User: A tyrosine on a helix, flanked by acidic residues, marks this site on a RelE/StbE family addiction module toxin from Bacillota. How does the starting nanobody meet it?

Target: MQRKRLQNSGRIIDVKHYTVEITNEALADMEQLYDHIAYVLQAPENAMDQYNRIADAILTLDTMAERIRIMESGPERNKGMRRLLVDNYSVFFVIQGDKAIVTDVLYSASDIESRLKG

Starting nanobody: QVQLVESGGGMVQPGGSLRLSCAASGFTFSTGLMHWVRRAPGKGPEWVSTINTDGGLSYYADSVKGRFTISRDNAKNTLYLQMNSLKPEDTALYYCAKLRPGPIRSRDDAFYWGQGTQVTVSS

Folding the sequences together gives this model.
Amino acid sequence: MQRKRLQNSGRIIDVKHYTVEITNEALADMEQLYDHIAYVLQAPENAMDQYNRIADAILTLDTMAERIRIMESGPERNKGMRRLLVDNYSVFFVIQGDKAIVTDVLYSASDIESRLKG
Amino acid sequence: QVQLVESGGGMVQPGGSLRLSCAASGFTFSTGLMHWVRRAPGKGPEWVSTINTDGGLSYYADSVKGRFTISRDNAKNTLYLQMNSLKPEDTALYYCAKLRPGPIRSRDDAFYWGQGTQVTVSS
């Protein structure tokens, strides 16, 4: 892995890069959030905008993945699960080697608990 | 290997109609949302329409609502766009698109795309 060097207060800071991957489960989550916004909220252009904002945030994990702490409690801690917040959505991912693997994209805390247990 | 192949474009006069097709292979067509996106000369991509998995719900950009109809035939793995009352501003390269899993490096890399089919509306 090629490390990019940054200087801060006269010190060199290495930044690790990750390959960002999206699972079939996370992709299905993104399609479900599109349907919810487009159908239930009657806002299909906003649905596409939300999808794009989530995709852009996921892409930042190439340099941001290790800066996001593993969740502190529950069964997701044992899986090394991390959470990136994007508007009213949580993007769940794990680090495996030099990959940041997005496994879920969930709306609201109630959906999060149900989905991560299963 | 996933493939999307658009067809049915052509040259029409304002007020005319065209029906675009998108033949899909290499994935389970019935399980995913499908989209139409267009790119006019010198412009970036513009979302046109989306259809849900069984075809029961359809969504349209305001610029095409009432004139375009998206549909799908899951038995034939084919997506359609019926375009009526065509205007010169509908001139564009039309693509069908589907979200894809796996590694991504850009927003466009998150989709499978076809080669596009050209629609030209002029007198």
């Amino acid at each position: 892995m090629q490390r990019k060097r940054l200087q801060n207060s006269g010190r060199i800071i290495d930044v690790k890069h990750y390959t960002v991957e999206i699972t079939n489960e996370a992709l299905a989550d993104m399609e479900q959030l599109y349907d919810h916004i487009a159908y239930v909220l009657q806002a299909p252009e906003n649905a596409m905008d939300q999808y794009n904002r989530i995709a852009d945030a996921i892409l930042t994990l190439d340099t941001m993945a290790e800066r996001i702490r593993i969740m502190e409690s529950g069964p997701e801690r044992n899986k090394g699960m991390r959470r990136l917040l994007v508007d009213n959505y949580s993007v769940f991912f794990v680090i495996q080697g030099d990959k940041a693997i997005v496994t879920d994209v969930l709306y609201s805390a109630s959906d999060i608990e149900s989905r991560l247990k299963g | 290997q996933v493939q999307l192949v658009e067809s049915g474009g052509g040259m029409v006069q304002p007020g005319g109609s065209l029906r675009l097709s998108c033949a899909a292979s290499g994935f389970t067509f019935s399980t995913g949302l499908m989209h139409w996106v267009r790119r006019a000369p010198g412009k970036g991509p513009e979302w046109v329409s989306t259809i849900n998995t069984d075809g029961g719900l359809s969504y349209y950009a305001d610029s095409v609502k009432g004139r375009f109809t998206i549909s799908r035939d899951n038995a034939k793995n084919t997506l359609y766009l019926q375009m009526n009352s065509l205007k010169p501003e509908d001139t564009a390269l039309y693509y069908c698109a589907k979200l894809r899993p796996g590694p991504i490096r850009s927003r466009d890399d998150a989709f499978y795309w076809g080669q596009g089919t050209q629609v030209t509306v002029s007198s």

Advisor: All structures and outcomes here are computed predictions with no experimental backing. Numbering runs sequentially along each chain, without an antibody scheme. That tyrosine, the target's Tyr34, lies against the binder's Leu33, Thr50 and Tyr59. The binder's CDR3 loop reaches across the target's helices to a strand.

User: How do T31D, L33V and Y59K alter the interaction?

Advisor: The predicted interaction is greatly diminished. In the starting CDR1, Thr31 grazes target Glu31, and Leu33 rests against Glu31 and Tyr34. In CDR2, Tyr59 covers target Tyr34, Ala38, Tyr39 and Pro44. The variant has no reliable placement, possibly because valine and lysine cover these surfaces poorly.

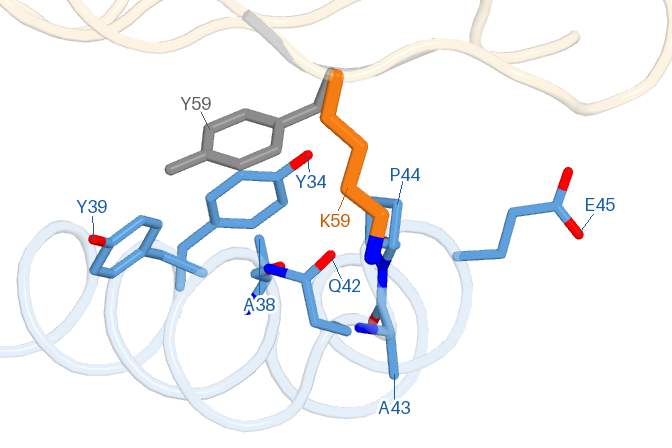
Y59K on the earlier pose, old side chain gray and new orange, with target residues including Tyr34, Tyr39 and Pro44 in blue. Here and below, any dashes link polar atoms that lie close in one sampled model; some don't hold up in repeat predictions, and the text doesn't count them.

User: Would G32A with Y59V bind more weakly or more strongly than the start?

Advisor: Far more weakly, by prediction. CDR1's Gly32 only brushes target Glu31, while valine at 59 gives up a broad aromatic ring. That loss is a plausible cause, but the variant's pose is uncertain and neither edit is isolated.

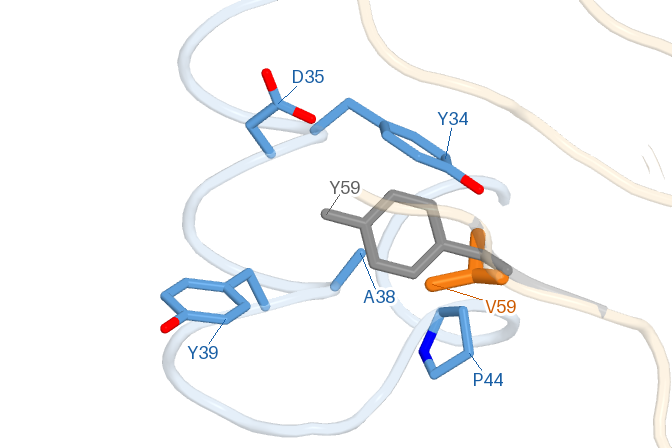
Y59V on the earlier pose, beside target Tyr34, Ala38, Tyr39 and Pro44.

User: Do L99V and P103Y make a stronger or weaker candidate?

Advisor: A much weaker one, as modelled. In CDR3, Leu99 reaches target Leu27, Glu31 and Tyr51, and Pro103 meets target Glu21. Valine may fall short, or tyrosine may crowd the strand, but no dependable pose emerges to show which.

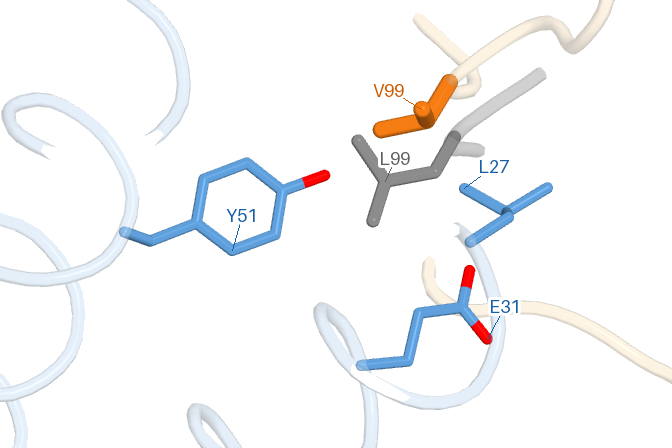
L99V beside target Leu27, Glu31 and Tyr51.

User: What do L57R and L99M do to the interaction?

Advisor: They are predicted to enhance it, and this variant becomes the working design. In CDR2, Arg57 keeps leucine's contact with target Tyr39 and adds a salt bridge to target Asp35, which also gains a hydrogen bond from binder Tyr59. Met99 touches the same residues as leucine. The new polar contacts may explain the gain, though the edits share the credit.

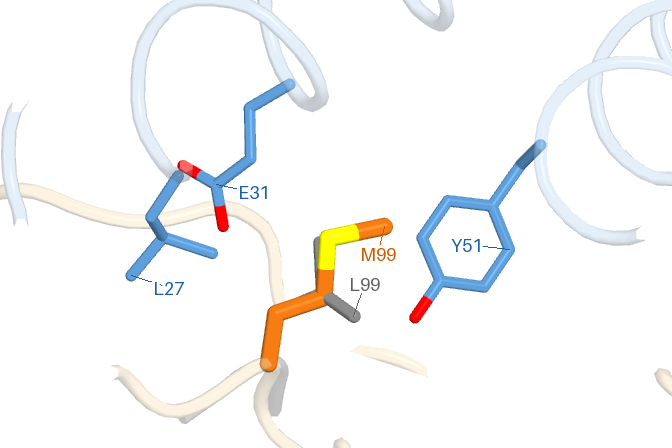
L99M beside target Leu27, Glu31 and Tyr51.

User: Would L33N with K98E bind more weakly or more strongly than the working design?

Advisor: Far weaker binding is expected. Binder Asn33 touches target Glu31, with a backbone hydrogen bond, but loses leucine's contact with Tyr34. In CDR3, Glu98 forfeits lysine's salt bridge to Glu31 and finds no steady partner. A negative charge probably suits this acidic helix poorly.

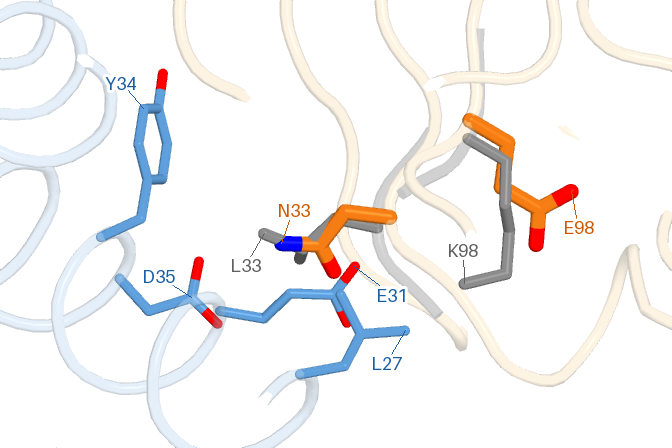
L33N and K98E near target Glu31, Tyr34 and Asp35.

User: Is the variant with P101F and S106F a stronger or weaker candidate?

Advisor: Much weaker, the predictions suggest. In CDR3, Phe101 keeps proline's contact with target Leu27 but loses Asn24. Ser106 only skims target Leu59, whereas Phe106 reaches target His17 and Asp62. The pose shifts: binder His35 gains target Met48, binder Met99 trades Glu31 for Met30, and binder Arg107 loses target Asn52 and its salt bridge to Asp56. The new packing apparently cannot repay those losses.

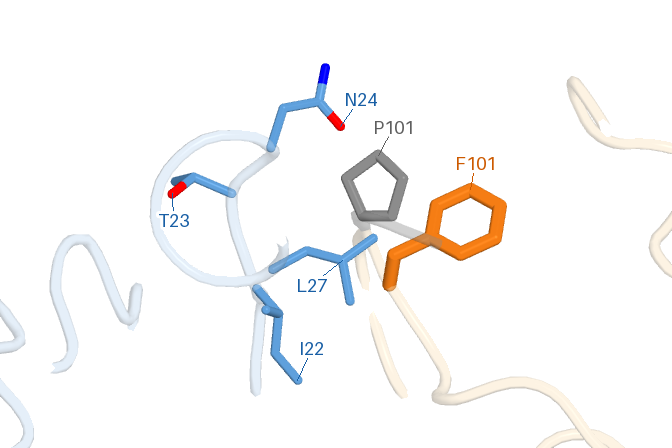
P101F near target Ile22, Asn24 and Leu27.

User: How do L33R, R100K and R107L change the interaction?

Advisor: It is sharply diminished in the prediction, with no trustworthy pose. CDR3's Arg100 hardly meets target Leu27, so the other edits are likelier causes. One puts a long, charged side chain where leucine meets target Tyr34, and the other removes the charge paired with target Asp56.

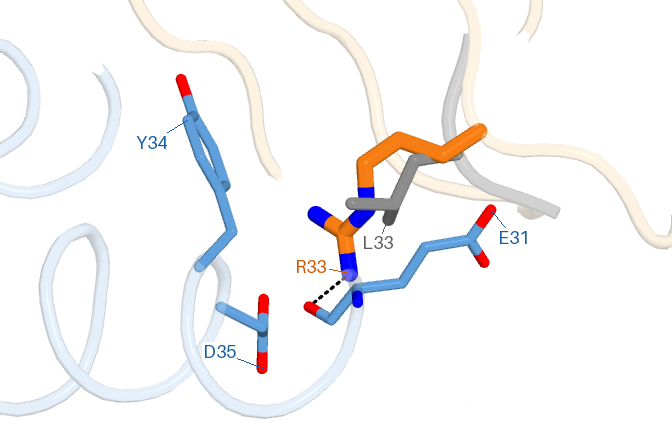
L33R beside target Glu31, Tyr34 and Asp35.

User: Would R100N, G102R and F111L weaken or strengthen binding?

Advisor: They are expected to weaken it greatly. In the working design's CDR3, Gly102 forms a backbone-to-backbone hydrogen bond with target Ile22, Phe111 leans on target Tyr51, and Arg100 is peripheral. Losing glycine's flexibility or the aromatic ring could matter, but the variant cannot be placed with confidence.

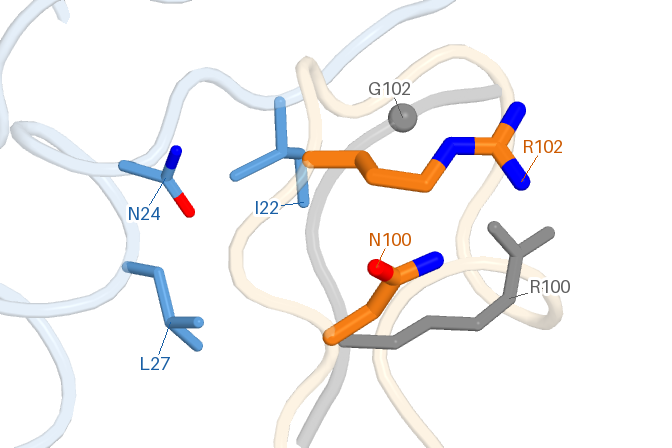
G102R and R100N on the earlier pose, near target Ile22, Asn24 and Leu27.

User: Do G102I and P103H give a stronger or weaker candidate?

Advisor: A far weaker one, as computed, with no settled pose. The binder's Gly102 and Pro103 run along the target strand at Ile22 and Glu21. Glycine allows backbone shapes that branched isoleucine resists, so the loop may no longer pair there.

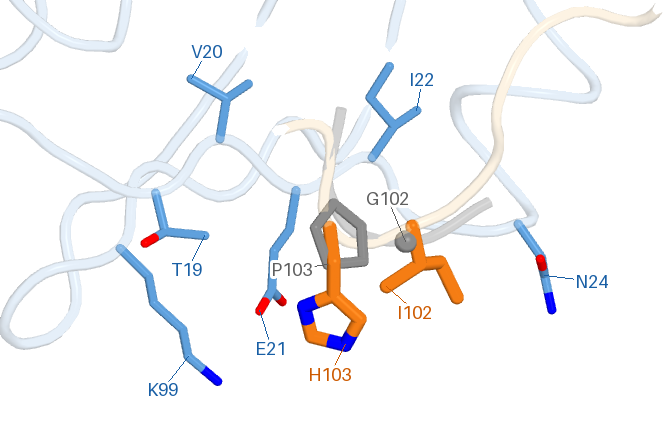
G102I and P103H along target Thr19, Val20, Glu21 and Ile22.

User: What effect do G55T, P103V and R105S have on the interaction?

Advisor: The modelled interaction is enhanced, and all three join the working design. Val103 meets target Thr19 in place of Glu21, and binder Met99 gains target Met30. CDR2's position 55 has no steady contact either way, and CDR3's Ser105, like arginine, just brushes target Leu59. Valine's preference for extended backbone may suit the strand, but its contribution is not isolated.

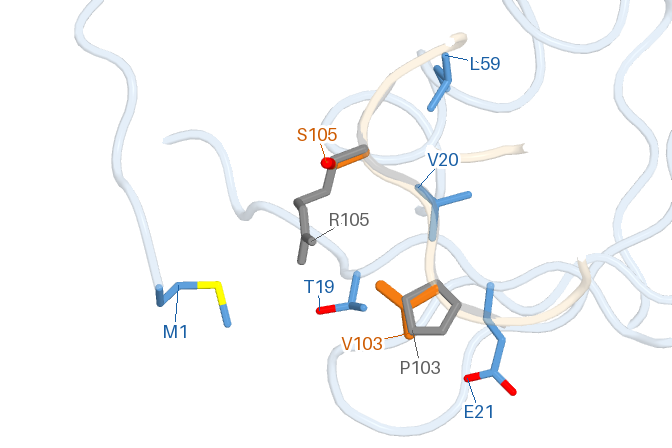
P103V and R105S near target Thr19, Glu21 and Leu59.

User: Would V103P with A110L bind more weakly or more strongly?

Advisor: Probably neither; predicted binding is roughly equal, so the working design stays. Pro103 returns from target Thr19 to Glu21, and binder Ile104 gains packing with target Val20. In CDR3, Ala110 grazes target Tyr51, while Leu110 sits against Ala55. Either both edits matter little or they offset each other.

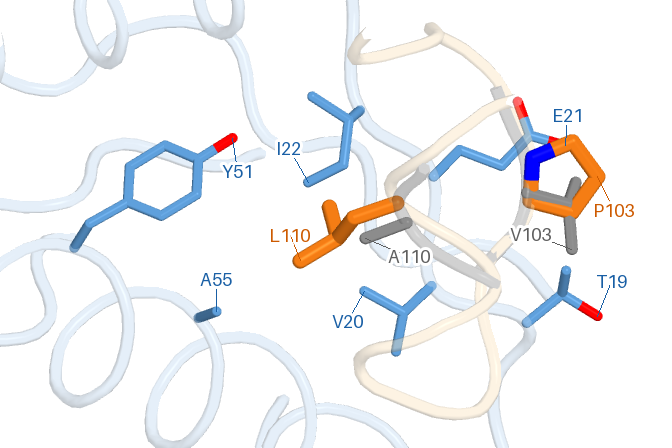
V103P and A110L near target Thr19, Glu21, Tyr51 and Ala55.

User: Is the T55G and M99L variant a stronger or weaker candidate?

Advisor: Weaker, by prediction. Binder Leu99 touches target Leu27, Met30 and Tyr51 just as methionine does, and position 55 still has no steady partner. The contacts do not explain the drop. Thr55 and Met99 both stay.

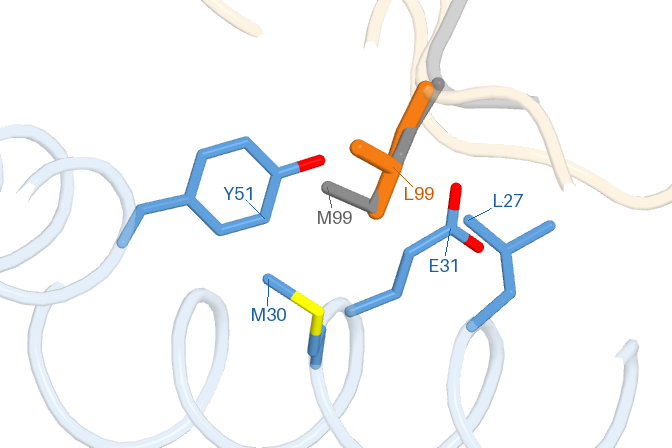
M99L beside target Leu27, Met30, Glu31 and Tyr51.

User: How do N52R and I104Y affect the interaction?

Advisor: They are predicted to diminish it. In the binder's CDR2, Asn52 hydrogen-bonds to target Asp35, while Arg52 lies against it and forms a salt bridge. In CDR3, Tyr104 keeps isoleucine's backbone bond to target Val20 and contacts with Ile22 and Leu59, adding packing with Val20. These gains leave the decline unexplained, though the larger side chains may fit less comfortably.

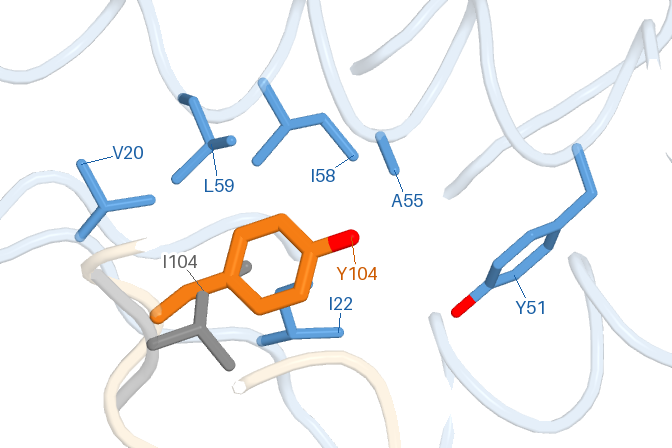
I104Y among target Val20, Ile22, Ile58 and Leu59.

User: Would Y59V, P101S and G102P make binding weaker or stronger?

Advisor: Far weaker, as modelled, and the pose is unresolved. Valine cannot supply binder Tyr59's hydrogen bond to target Asp35, and serine replaces the proline resting on target Asn24. Proline at 102 restricts the backbone and lacks an amide hydrogen, which could disrupt pairing with target Ile22.

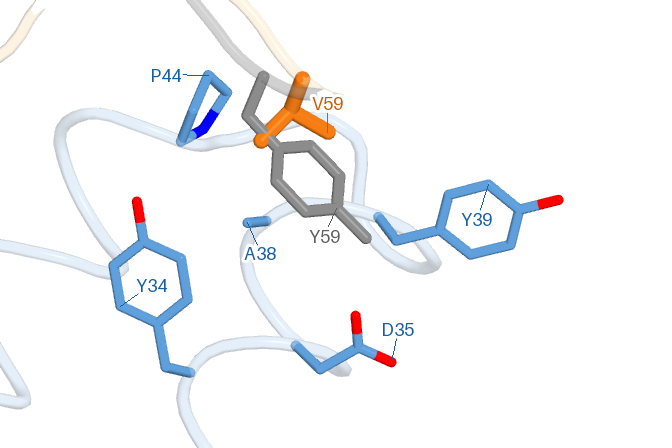
Y59V beside target Asp35, Ala38, Tyr39 and Pro44.

User: Do M99I and G102F yield a stronger or weaker candidate?

Advisor: A much weaker one is predicted. Binder Ile99 keeps target Leu27 and Tyr51 but loses Met30. Phe102 loses the backbone bond and only skims target Ile22. Binder Leu33 also loses its backbone bond to Glu31, and Pro101 its contact with Asn24. Every variant replacing Gly102 fares badly, suggesting a need for glycine, although each carries other edits.

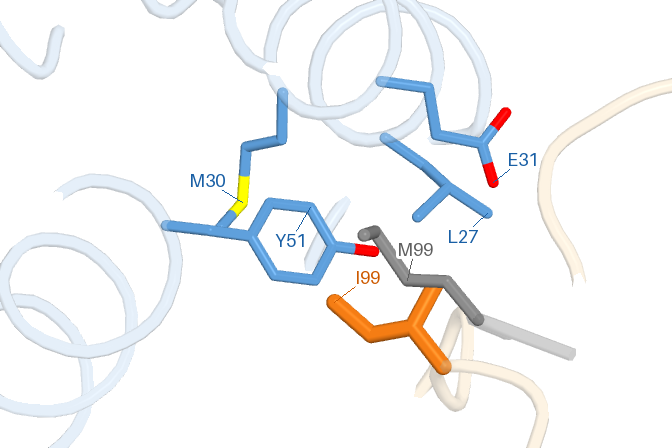
M99I beside target Leu27, Met30, Glu31 and Tyr51.

User: What happens to the interaction with T50V and Y59L?

Advisor: The computed interaction is diminished. In CDR2, Val50 still touches target Tyr34 but lacks threonine's hydrogen bond to it. Leu59 meets target Tyr34 and Pro44, giving up Ala38, Tyr39 and the bond to Asp35. Both edits remove a hydroxyl, so nonpolar contact alone seems a poorer match here.

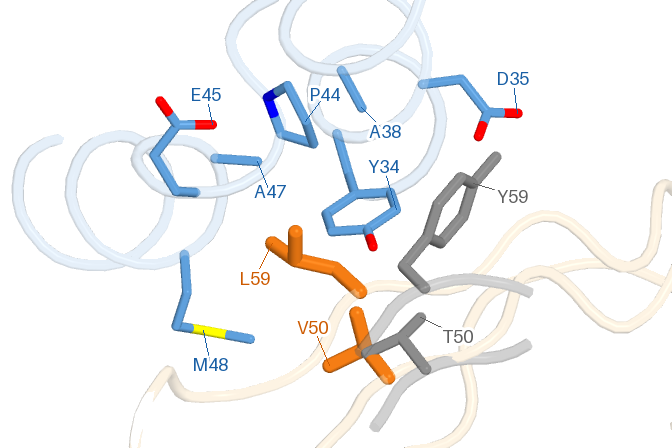
Y59L and T50V near target Tyr34, Asp35, Ala38 and Pro44.

User: Which design ranks best overall?

Advisor: The one carrying G55T, L57R, L99M, P103V and R105S. Its predicted binding is far better than the start's, and its interface is modelled with moderate confidence.

Final nanobody: QVQLVESGGGMVQPGGSLRLSCAASGFTFSTGLMHWVRRAPGKGPEWVSTINTDTGRSYYADSVKGRFTISRDNAKNTLYLQMNSLKPEDTALYYCAKMRPGVISSRDDAFYWGQGTQVTVSS

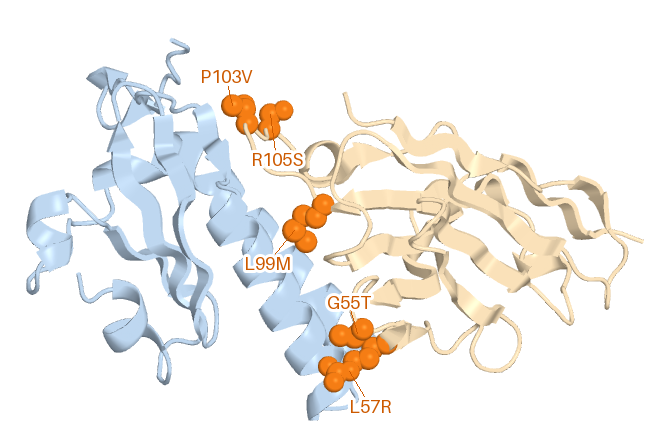
The final complex, with the target pale blue, the binder pale orange and side chains that differ from the start as orange spheres.

User: What does this target want from a binder?

Advisor: Along the target's acidic helix, the predictions favor positive charges and hydrogen bond donors: binder Lys98 facing Glu31, and binder Asn52, Arg57 and Tyr59 around Asp35. They favor nonpolar Leu33 and hydroxyl-bearing Thr50 against target Tyr34, with the binder's aromatic Trp47 and Tyr59 by target Pro44.

In CDR3, they favor flexible, nonpolar Met99 against target Leu27, Met30 and Tyr51, aromatic Phe111 beside that same tyrosine, and Arg107 paired with target Asp56. The binder's small Gly102 and hydrophobic Ile104 hold the target strand through their backbones, with valine or proline between them.

They argue against replacing Gly102 or Tyr59, removing the positive charges at 98 and 107, and adding bulky rings at 101, 104 or 106. Because the edits come in groups, each single-position preference remains an inference.